# Antibody Fv variants against a Ligilactobacillus YdhG-like protein

The target was the YdhG-like domain-containing protein from Ligilactobacillus.

Target sequence: MDQQVTEYIARIDDQDHQLIFHDLISWMLTEFPDLTLEYKWNQPMFTHHGTFIIGFSVATKHFTVAPEMRTFAHFLTQIEALKLKHGKKTFQIQFGKDIPYDLLREMINYTFDDKKDVTTFWDKRTIGE

Starting Fv, numbered sequentially along each chain: VH: QVQLQESGPGLVKPSETLSLTCTVSGFSKSNFNLHWVRQAPGKGLEWLGVISRRGSPHYNTPFTSRLTISVDTSKNQFSLKLSSVTAADTAVYYCARFSFLEEDHWGQGTLVTVSS VL: EIVLTQSPDFQSVTPKEKVTITCRASQSVLFSLHWYQQKPDQSPKLLIKHASRLLSGIPSRFSGSGSGTDFTLTINSLEAEDAATYYCQQIYNKQLTFGQGTKLEIK

Predicted complex (target, then binder):
């Protein structure tokens, strides 16, 4: 695990929240050996061969999941069905609620396939192209 | 319920290639990442590497030049090849699935002896 | 590489005694330290994950503690079936490592 990510997790004030977020990152590392854990823009994120896959950031009562727009749009119906609070391209998981591991797995697997030919860090393609 | 079974020759000559197969039965909705771990007689556990169903292996650094881990998704089979073996490669070889949300799954292990 | 060093390497113990095994990591792994039991001629069995979380079906006499670099596995009242070798494991980075093992024997 990146030392900056280790420090990021250690700075989480609530010990239960710290353990929950640590467990999420540990699950990601175990479930997706193909991904690289990085620390950029003051938050942990996962990349594959230099391309962004998914990012996470911690707030006081939740953590935010940040896919890219194409992945977000593809899963919006499932995000709404789970009643997860969301913005334009991010959604929130409240600390203390069940983490939707199946949704996260499907999102990441989708992103692997959807970005297989993308060579830039960010996906510059438009939705539906 | 997932079950893992190692198979392959129990005896390999020095300088040759050790070759093992791990056959997976049962169903899992996880990505199912397969690890190889070995244990020399009377010694501790040594992690060798992992492969995803996408066929992307990640190796323990000392083994990067000799170790190949692969997957045949059509047969639910994972393979390990270790080239240029010596007596130091004599060990019980395990395939394993680590799951930190649930229980681990380990094969029974298979002993491979490297001897002339 | 994160090196895990266990102590002791070997201990001869009497049933009903309390046994303590330590694991020291060469750098912080936060809570990503796991404990395995291996009985002779058997595959390893996960006992404790994330330093202190006892898996379902594992006897409550087993407990784990610690974070960062210093971790402890405790068996509060040893049973004869606990004679085994115990390993700590980290999966904190992509280079997984095990401790060298601690063998417990019954006197």
């Amino acid at each position: 695990m990146d030392q900056q990510v280790t420090e990021y997790i250690a700075r989480i004030d609530d010990q239960d929240h710290q353990l929950i977020f640590h467990d999420l990152i540990s699950w990601m590392l175990t479930e997706f050996p193909d991904l690289t854990l990085e620390y950029k823009w003051n938050q942990p994120m996962f990349t594959h061969h230099g391309t962004f896959i998914i990012g996470f950031s911690v707030a006081t009562k939740h953590f935010t999941v940040a896919p890219e727009m194409r992945t977000f749009a593809h899963f919006l119906t499932q995000i709404e069905a789970l009643k997860l609070k969301h913005g334009k391209k991010t959604f929130q998981i409240q600390f203390g609620k069940d983490i939707p591991y199946d949704l996260l797995r499907e999102m990441i697997n989708y992103t692997f396939d959807d970005k297989k030919d993308v060579t830039t860090f960010w996906d510059k393609r438009t939705i539906g192209e | 319920q997932v079950q893992l079974q190692e198979s392959g020759p129990g005896l390999v000559k020095p300088s040759e290639t050790l070759s093992l197969t791990c056959t997976v039965s049962g169903f899992s909705k996880s990505n199912f990442n397969l690890h190889w771990v070995r244990q020399a007689p009377g010694k501790g556990l040594e992690w060798l590497g992992v492969i995803s169903r996408r066929g992307s292996p990640h190796y323990n650094t000392p083994f990067t030049s000799r170790l190949t881990i692969s997957v045949d998704t059509s047969k639910n089979q994972f393979s390990l090849k270790l080239s240029s073996v010596t007596a130091a490669d004599t060990a019980v070889y395990y395939c394993a699935r680590f799951s930190f949300l649930e229980e681990d799954h380990w094969g029974q292990g298979t002993l491979v002896t490297v001897s002339s | 590489e994160i090196v895990l060093t266990q102590s002791p390497d070997f201990q001869s113990v009497t049933p009903k005694e309390k046994v303590t095994i330590t694991c020291r990591a060469s750098q912080s792994v936060l809570f990503s330290l796991h404990w395995y039991q291996q009985k002779p001629d058997q595959s390893p069995k996960l006992l404790i994950k994330h330093a202190s979380r006892l898996l379902s079906g594992i006897p409550s006499r087993f407990s784990g503690s610690g974070s960062g670099t210093d971790f402890t596995l405790t068996i509060n009242s040893l049973e004869a079936e606990d004679a085994a070798t115990y390993y700590c494991q980290q999966i904190y980075n992509k280079q997984l490592t095990f401790g060298q093992g601690t063998k417990l024997e019954i006197k």

All structures and effects reported here were predicted by computation, and none was measured.

## The VL loops and CDR-H1

In round 1, the VL R53N swap seemed to do nothing to predicted binding. VL Arg53, in CDR-L2, had formed a salt bridge with target Asp23, whereas the shorter, neutral Asn made no stable contact. The bridge therefore appeared dispensable, and the starting design remained the reference, the best design so far.

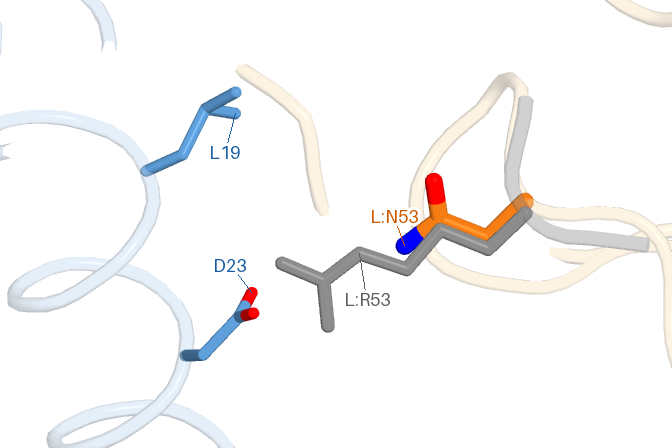
VL R53N near target Leu19 and Asp23, with the old side chain in gray, the new one in orange and target residues in blue. The close-ups each come from a single predicted structure, whose polar contacts are dashed; a bond that most other predictions lack is treated as absent in the text.

Round 2 evaluated VH N31Y + VL L30T, and this binder was predicted to bind more weakly than the reference. In CDR-H1, VH Tyr31 still lay against target Arg105 but lost the contact Asn had made with Phe32. In CDR-L1, VL Thr30 gave up target Ile9 and gained a hydrogen bond to His22. Either lost hydrophobic contact may have mattered, and the pair was dropped.

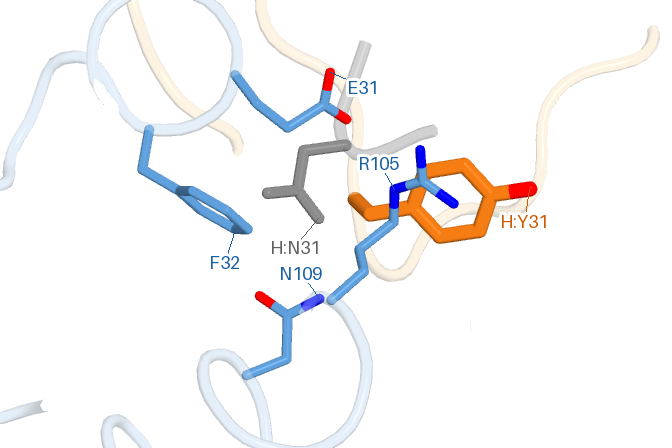
VH N31Y beside target Glu31, Phe32, Arg105 and Asn109.

Once VL F31T was in the sequence, in round 3, predicted affinity was essentially unchanged. The Phe ring in CDR-L1 had rested on target Gln18, Leu19 and His22, while Thr only grazed the last two. This stretch of helix apparently did not require an aromatic partner. The reference kept Phe.

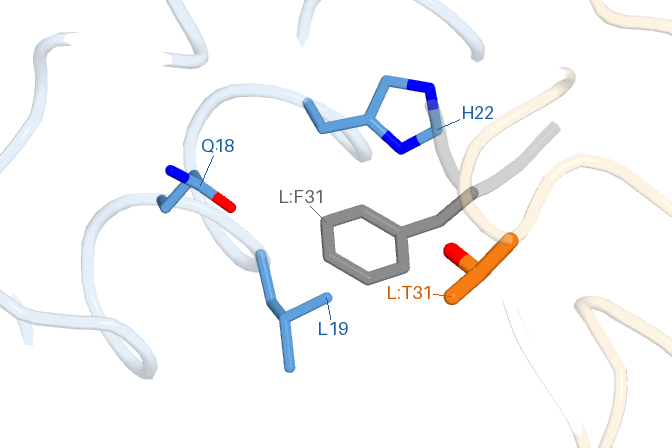
VL F31T with target Gln18, Leu19 and His22.

Once VL L30A was introduced in round 4, the modelled interaction persisted at about the same strength. Ala stayed against target His22 but no longer reached Thr6 or Ile9. Those contacts seemed to add little, so losing target Ile9 was unlikely to explain round 2 by itself. The swap was not retained.

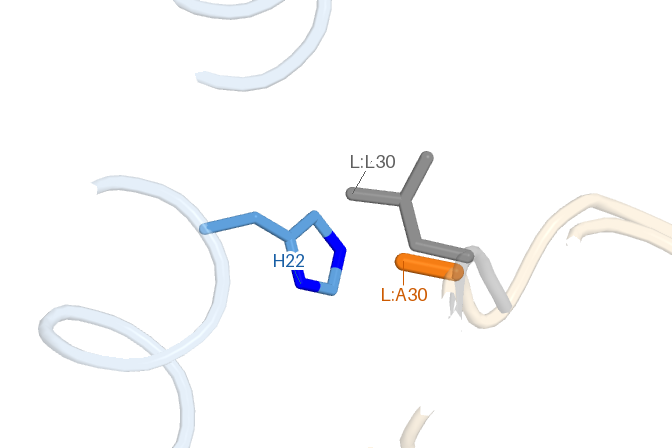
VL L30A next to target His22, with the old binder laid onto the new pose.

## The VH loops and the surface around target Pro33

When VH L101E was put into the binder in round 5, predicted affinity held. In CDR-H3, Leu had nestled against target Trp27 and Tyr101. Glu instead formed a salt bridge with target Arg105, close to the like charges of Glu31 and Asp102, and VH Arg54 gained a bridge to target Asp34. The new attractions may have offset the repulsion and lost packing. The reference was unchanged.

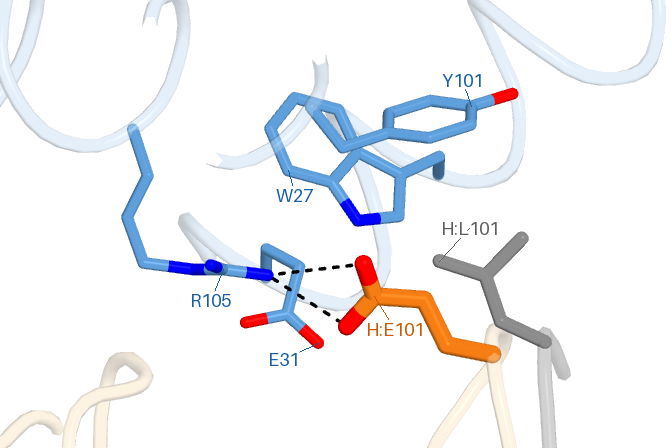
VH L101E among target Trp27, Glu31, Tyr101 and Arg105.

The VH L34V + VH S56G swaps of round 6 seemed to make no difference to the prediction. VH position 34, in CDR-H1, had no lasting target contact as either Leu or Val. In CDR-H2, Gly removed only a glancing contact between VH Ser56 and target Asp34. Such marginal roles were consistent with the result, and neither swap was kept.

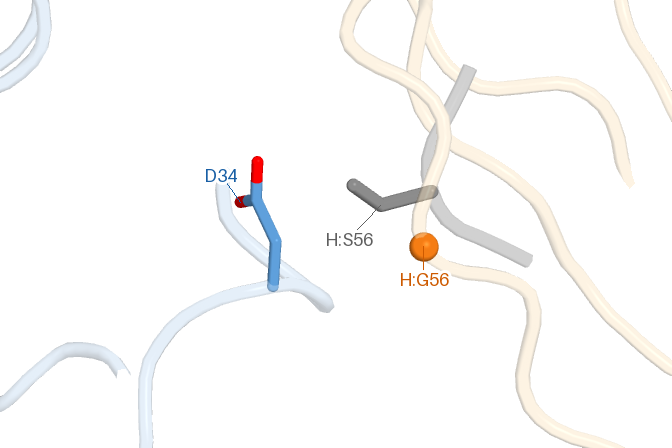
VH S56G near target Asp34.

Round 7 evaluated VH N31L + VL S28R, giving a binder expected to bind about as strongly as the reference. VH Leu31 kept the contact with target Phe32 but lost Arg105, the converse of Tyr in round 2. VL position 28, in CDR-L1, went from brushing target Thr6 to brushing Gln3. The comparison hinted that target Phe32 was the more useful partner, although both rounds included a second swap. The reference stood.

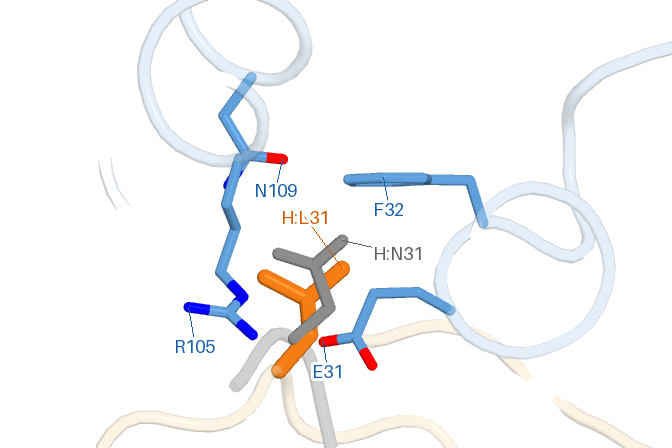
VH N31L with target Glu31, Phe32, Arg105 and Asn109.

With VH N33R + VL I91S in the sequence in round 8, predicted affinity was far lower. VH Asn33, in CDR-H1, had hydrogen-bonded to the backbone of target Thr30 and Glu31 and lain against Pro33, while VL Ile91, in CDR-L3, had only skimmed target Thr30. The variant could not be placed reliably on the target, so its contacts were unknown. A long, charged Arg plausibly did not fit where a compact amide had met the backbone, but neither swap was tested alone. Both were discarded.

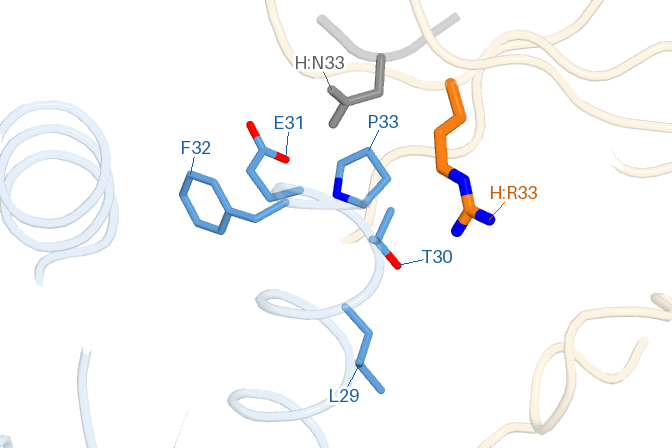
VH N33R with target Leu29, Thr30, Glu31, Phe32 and Pro33.

Once VH V50S was introduced in round 9, the computed interaction weakened. Val, in CDR-H2, had sat against target Pro33, and Ser made no persistent contact. VH Asn33 also lost its hydrogen bond to the backbone of target Glu31. The nonpolar proline ring probably needed a hydrophobic neighbour, which a small hydroxyl side chain could not supply. Val was retained.

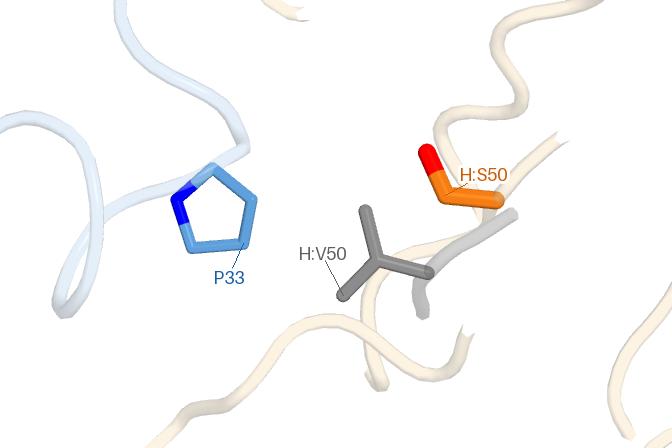
VH V50S beside target Pro33.

## CDR-H3 and the VL contacts around target His22

When VH L101F + VL F31V went into the binder in round 10, predicted affinity held steady. VH Phe101 met target Trp27 and Tyr101 as Leu had, suggesting room for either hydrophobic side chain. VL Val31 kept target Leu19 but lost Gln18 and His22, echoing the tolerance seen with Thr. Neither swap was carried forward.

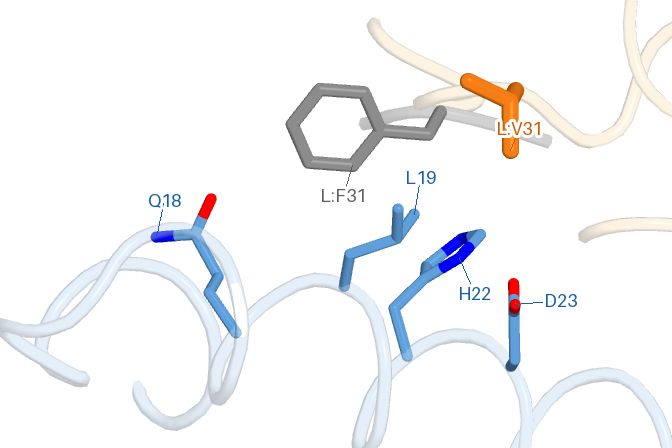
VL F31V with target Gln18, Leu19, His22 and Asp23.

In round 11, VL H50Y + VL Y92H seemed to hurt predicted binding. In CDR-L2, VL Tyr50 settled against target His22 and Ser26, which the original His had only grazed. In CDR-L3, VL His92 stayed with target Met1 but lost the packing and hydrogen bond that Tyr had made with Thr6. The smaller, more polar ring may have cost more than VL Tyr50 added, though their effects could not be separated. The pair was set aside.

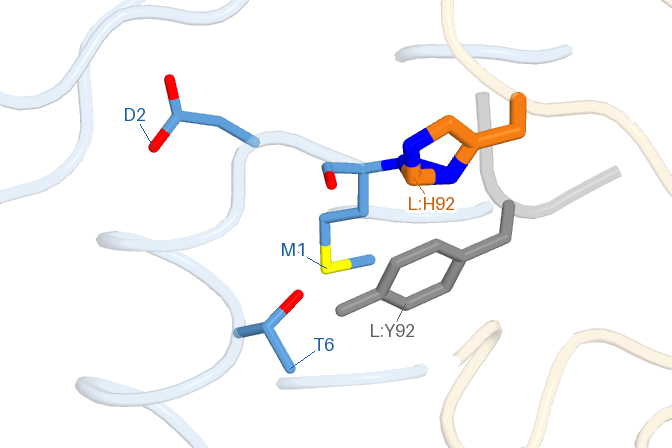
VL Y92H near target Met1, Asp2 and Thr6.

Round 12 evaluated VL F31L + VL Y92W, and this binder was predicted to bind more strongly than the reference. VL Leu31 lost target Gln18 and Leu19 but stayed against His22, to which its backbone formed a hydrogen bond. VL Trp92 lost a backbone hydrogen bond with target Met1, kept a hydrogen bond to Thr6, and newly reached Ile9, His22, Ile25 and Leu29. The broad indole covering this largely hydrophobic patch was the likelier source of the gain, although no variant isolated it. This design became the reference.

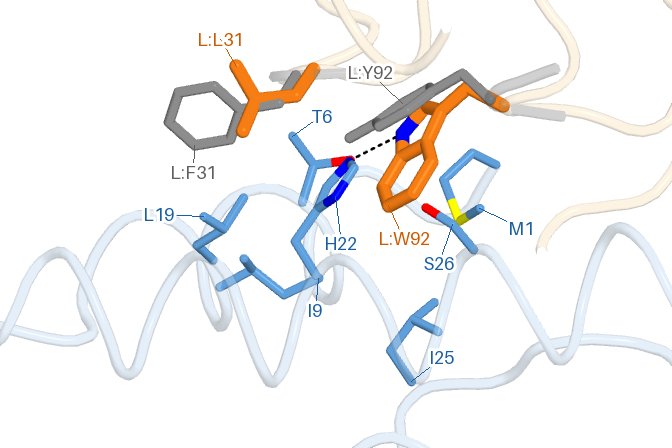
VL F31L + VL Y92W among target Met1, Thr6, Ile9, Leu19, His22, Ile25 and Ser26.

## CDR-H2 and the VL loops near target Asp23 and Thr30

Once VH S52Y + VL R53S were in the sequence, in round 13, expected affinity was much lower. In CDR-H2, VH Ser52 had hydrogen-bonded to target Asp34. Tyr instead spread over target Phe32, Pro33 and Asp34 and bonded to Asn109, while VH Arg54 lost contact with target Phe112. VL Ser53 gave up the salt bridge to target Asp23. Because that loss had been tolerated in round 1, bulk at VH position 52 was the more probable, though unproven, cause. Both swaps were dropped.

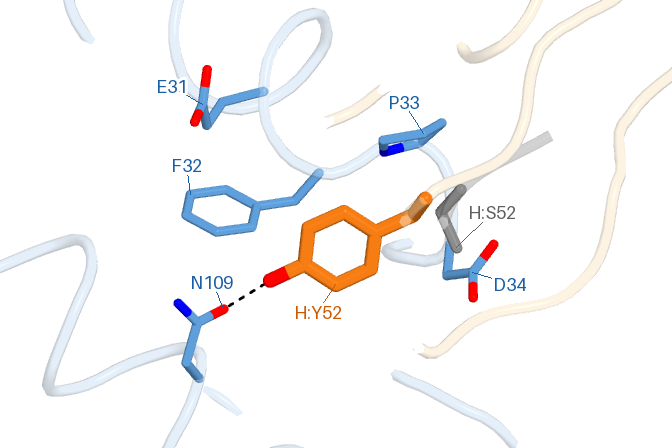
VH S52Y with target Glu31, Phe32, Pro33, Asp34 and Asn109.

After VL I91N was introduced in round 14, the modelled interaction strengthened. Local contacts did not explain this, since Ile had merely brushed target Leu29 and Asn brushed Leu29 and Thr30. Elsewhere, VH Asn31 gained packing and backbone-mediated hydrogen bonds with target Glu31, so the swap may have acted indirectly by adjusting how the loops sat. It was carried into the reference.

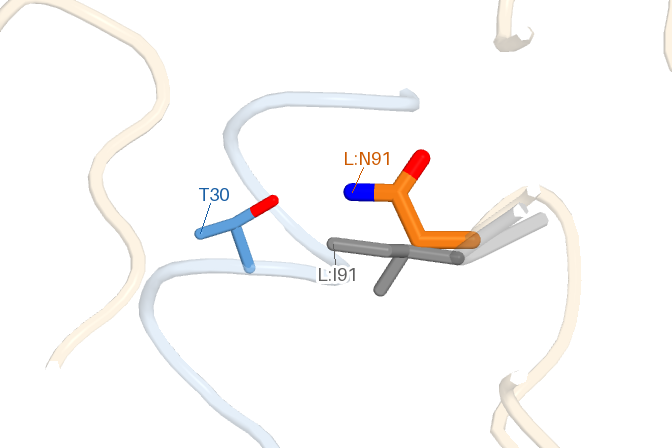
VL I91N next to target Thr30.

When VL R53D was put into the binder in round 15, predicted affinity fell. The salt bridge to target Asp23 disappeared, and Asp found no stable partner. Neutral Asn had lost the same bridge without penalty in an earlier background, which suggested that the cost came from placing a negative charge near the target's carboxylate. The reference kept Arg.

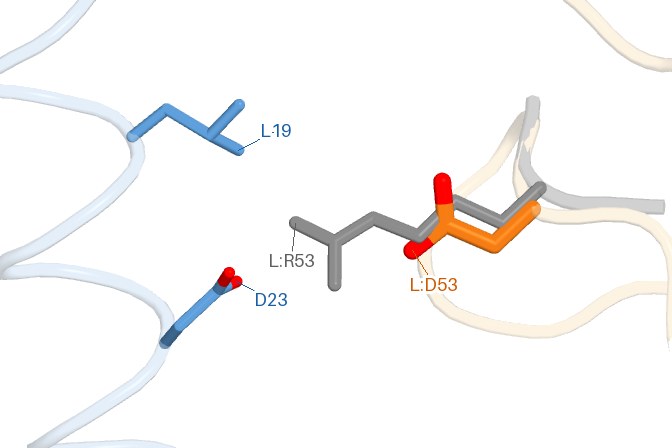
VL R53D near target Leu19 and Asp23.

In round 16, VL L31F + VL L55Q seemed to help predicted binding. The restored VL Phe31 regained target Leu19 while keeping the packing and backbone hydrogen bond with His22. VL position 55, in CDR-L2, had no sustained target contact as either Leu or Gln. Wider coverage of the helix may have helped in this background, but smaller residues at VL position 31 had been tolerated earlier, and an indirect effect of Gln could not be excluded. Both swaps were kept.

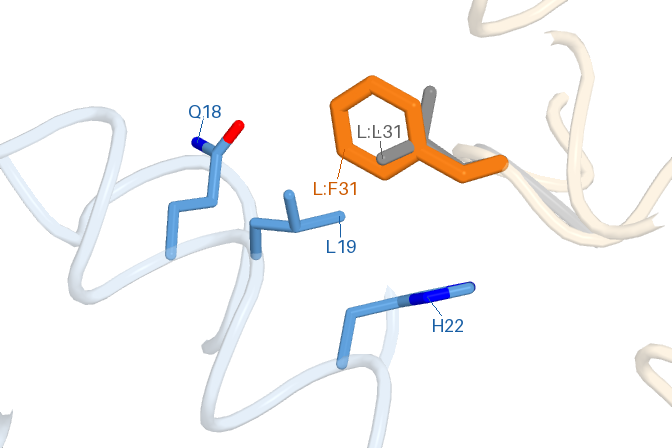
VL L31F with target Gln18, Leu19 and His22.

## The interface as a whole

The round 16 design was the best overall and was predicted to bind far more strongly than the start, with a confidently modelled interface. It differed from the start by VL L55Q + VL I91N + VL Y92W, as VL position 31 had returned to Phe.

Final Fv: VH: QVQLQESGPGLVKPSETLSLTCTVSGFSKSNFNLHWVRQAPGKGLEWLGVISRRGSPHYNTPFTSRLTISVDTSKNQFSLKLSSVTAADTAVYYCARFSFLEEDHWGQGTLVTVSS VL: EIVLTQSPDFQSVTPKEKVTITCRASQSVLFSLHWYQQKPDQSPKLLIKHASRLQSGIPSRFSGSGSGTDFTLTINSLEAEDAATYYCQQNWNKQLTFGQGTKLEIK

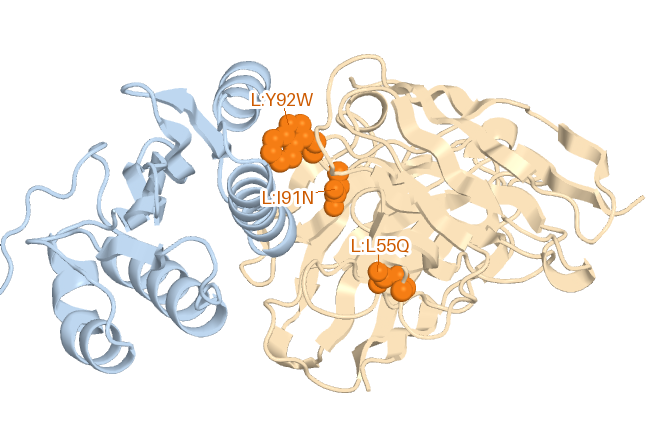
The whole final complex, with the target in pale blue, the binder in pale orange and side chains that differ from the start as orange spheres.

The predictions favored a binder that combined hydrophobic coverage of the target's helices with compact side chains around its Pro33 loop. On the helices, the best designs placed Trp at VL position 92, against target Ile9, His22, Ile25 and Leu29 and hydrogen-bonded to Thr6, with Asn preferred to Ile at VL position 91. At the loop, they kept VH Asn33 bonded to the target backbone, nonpolar VH Val50 against target Pro33, and small VH Ser52 bonded to target Asp34. VH Arg54, VH Phe100, VL Ser32 and VL Lys94 also made contacts but were never varied.

Other positions looked more permissive. VL position 30 accepted Ala, VH position 101 accepted Phe or Glu, and VL position 31 tolerated smaller residues, although the best design carried Phe. VL position 53 could be Arg or neutral Asn.

The predictions disfavored an acidic residue at VL position 53 and a small polar one at VH position 50. On the less certain evidence of paired swaps, they also argued against bulky residues at VH positions 33 and 52, Tyr at VH position 31, and a smaller ring at VL position 92.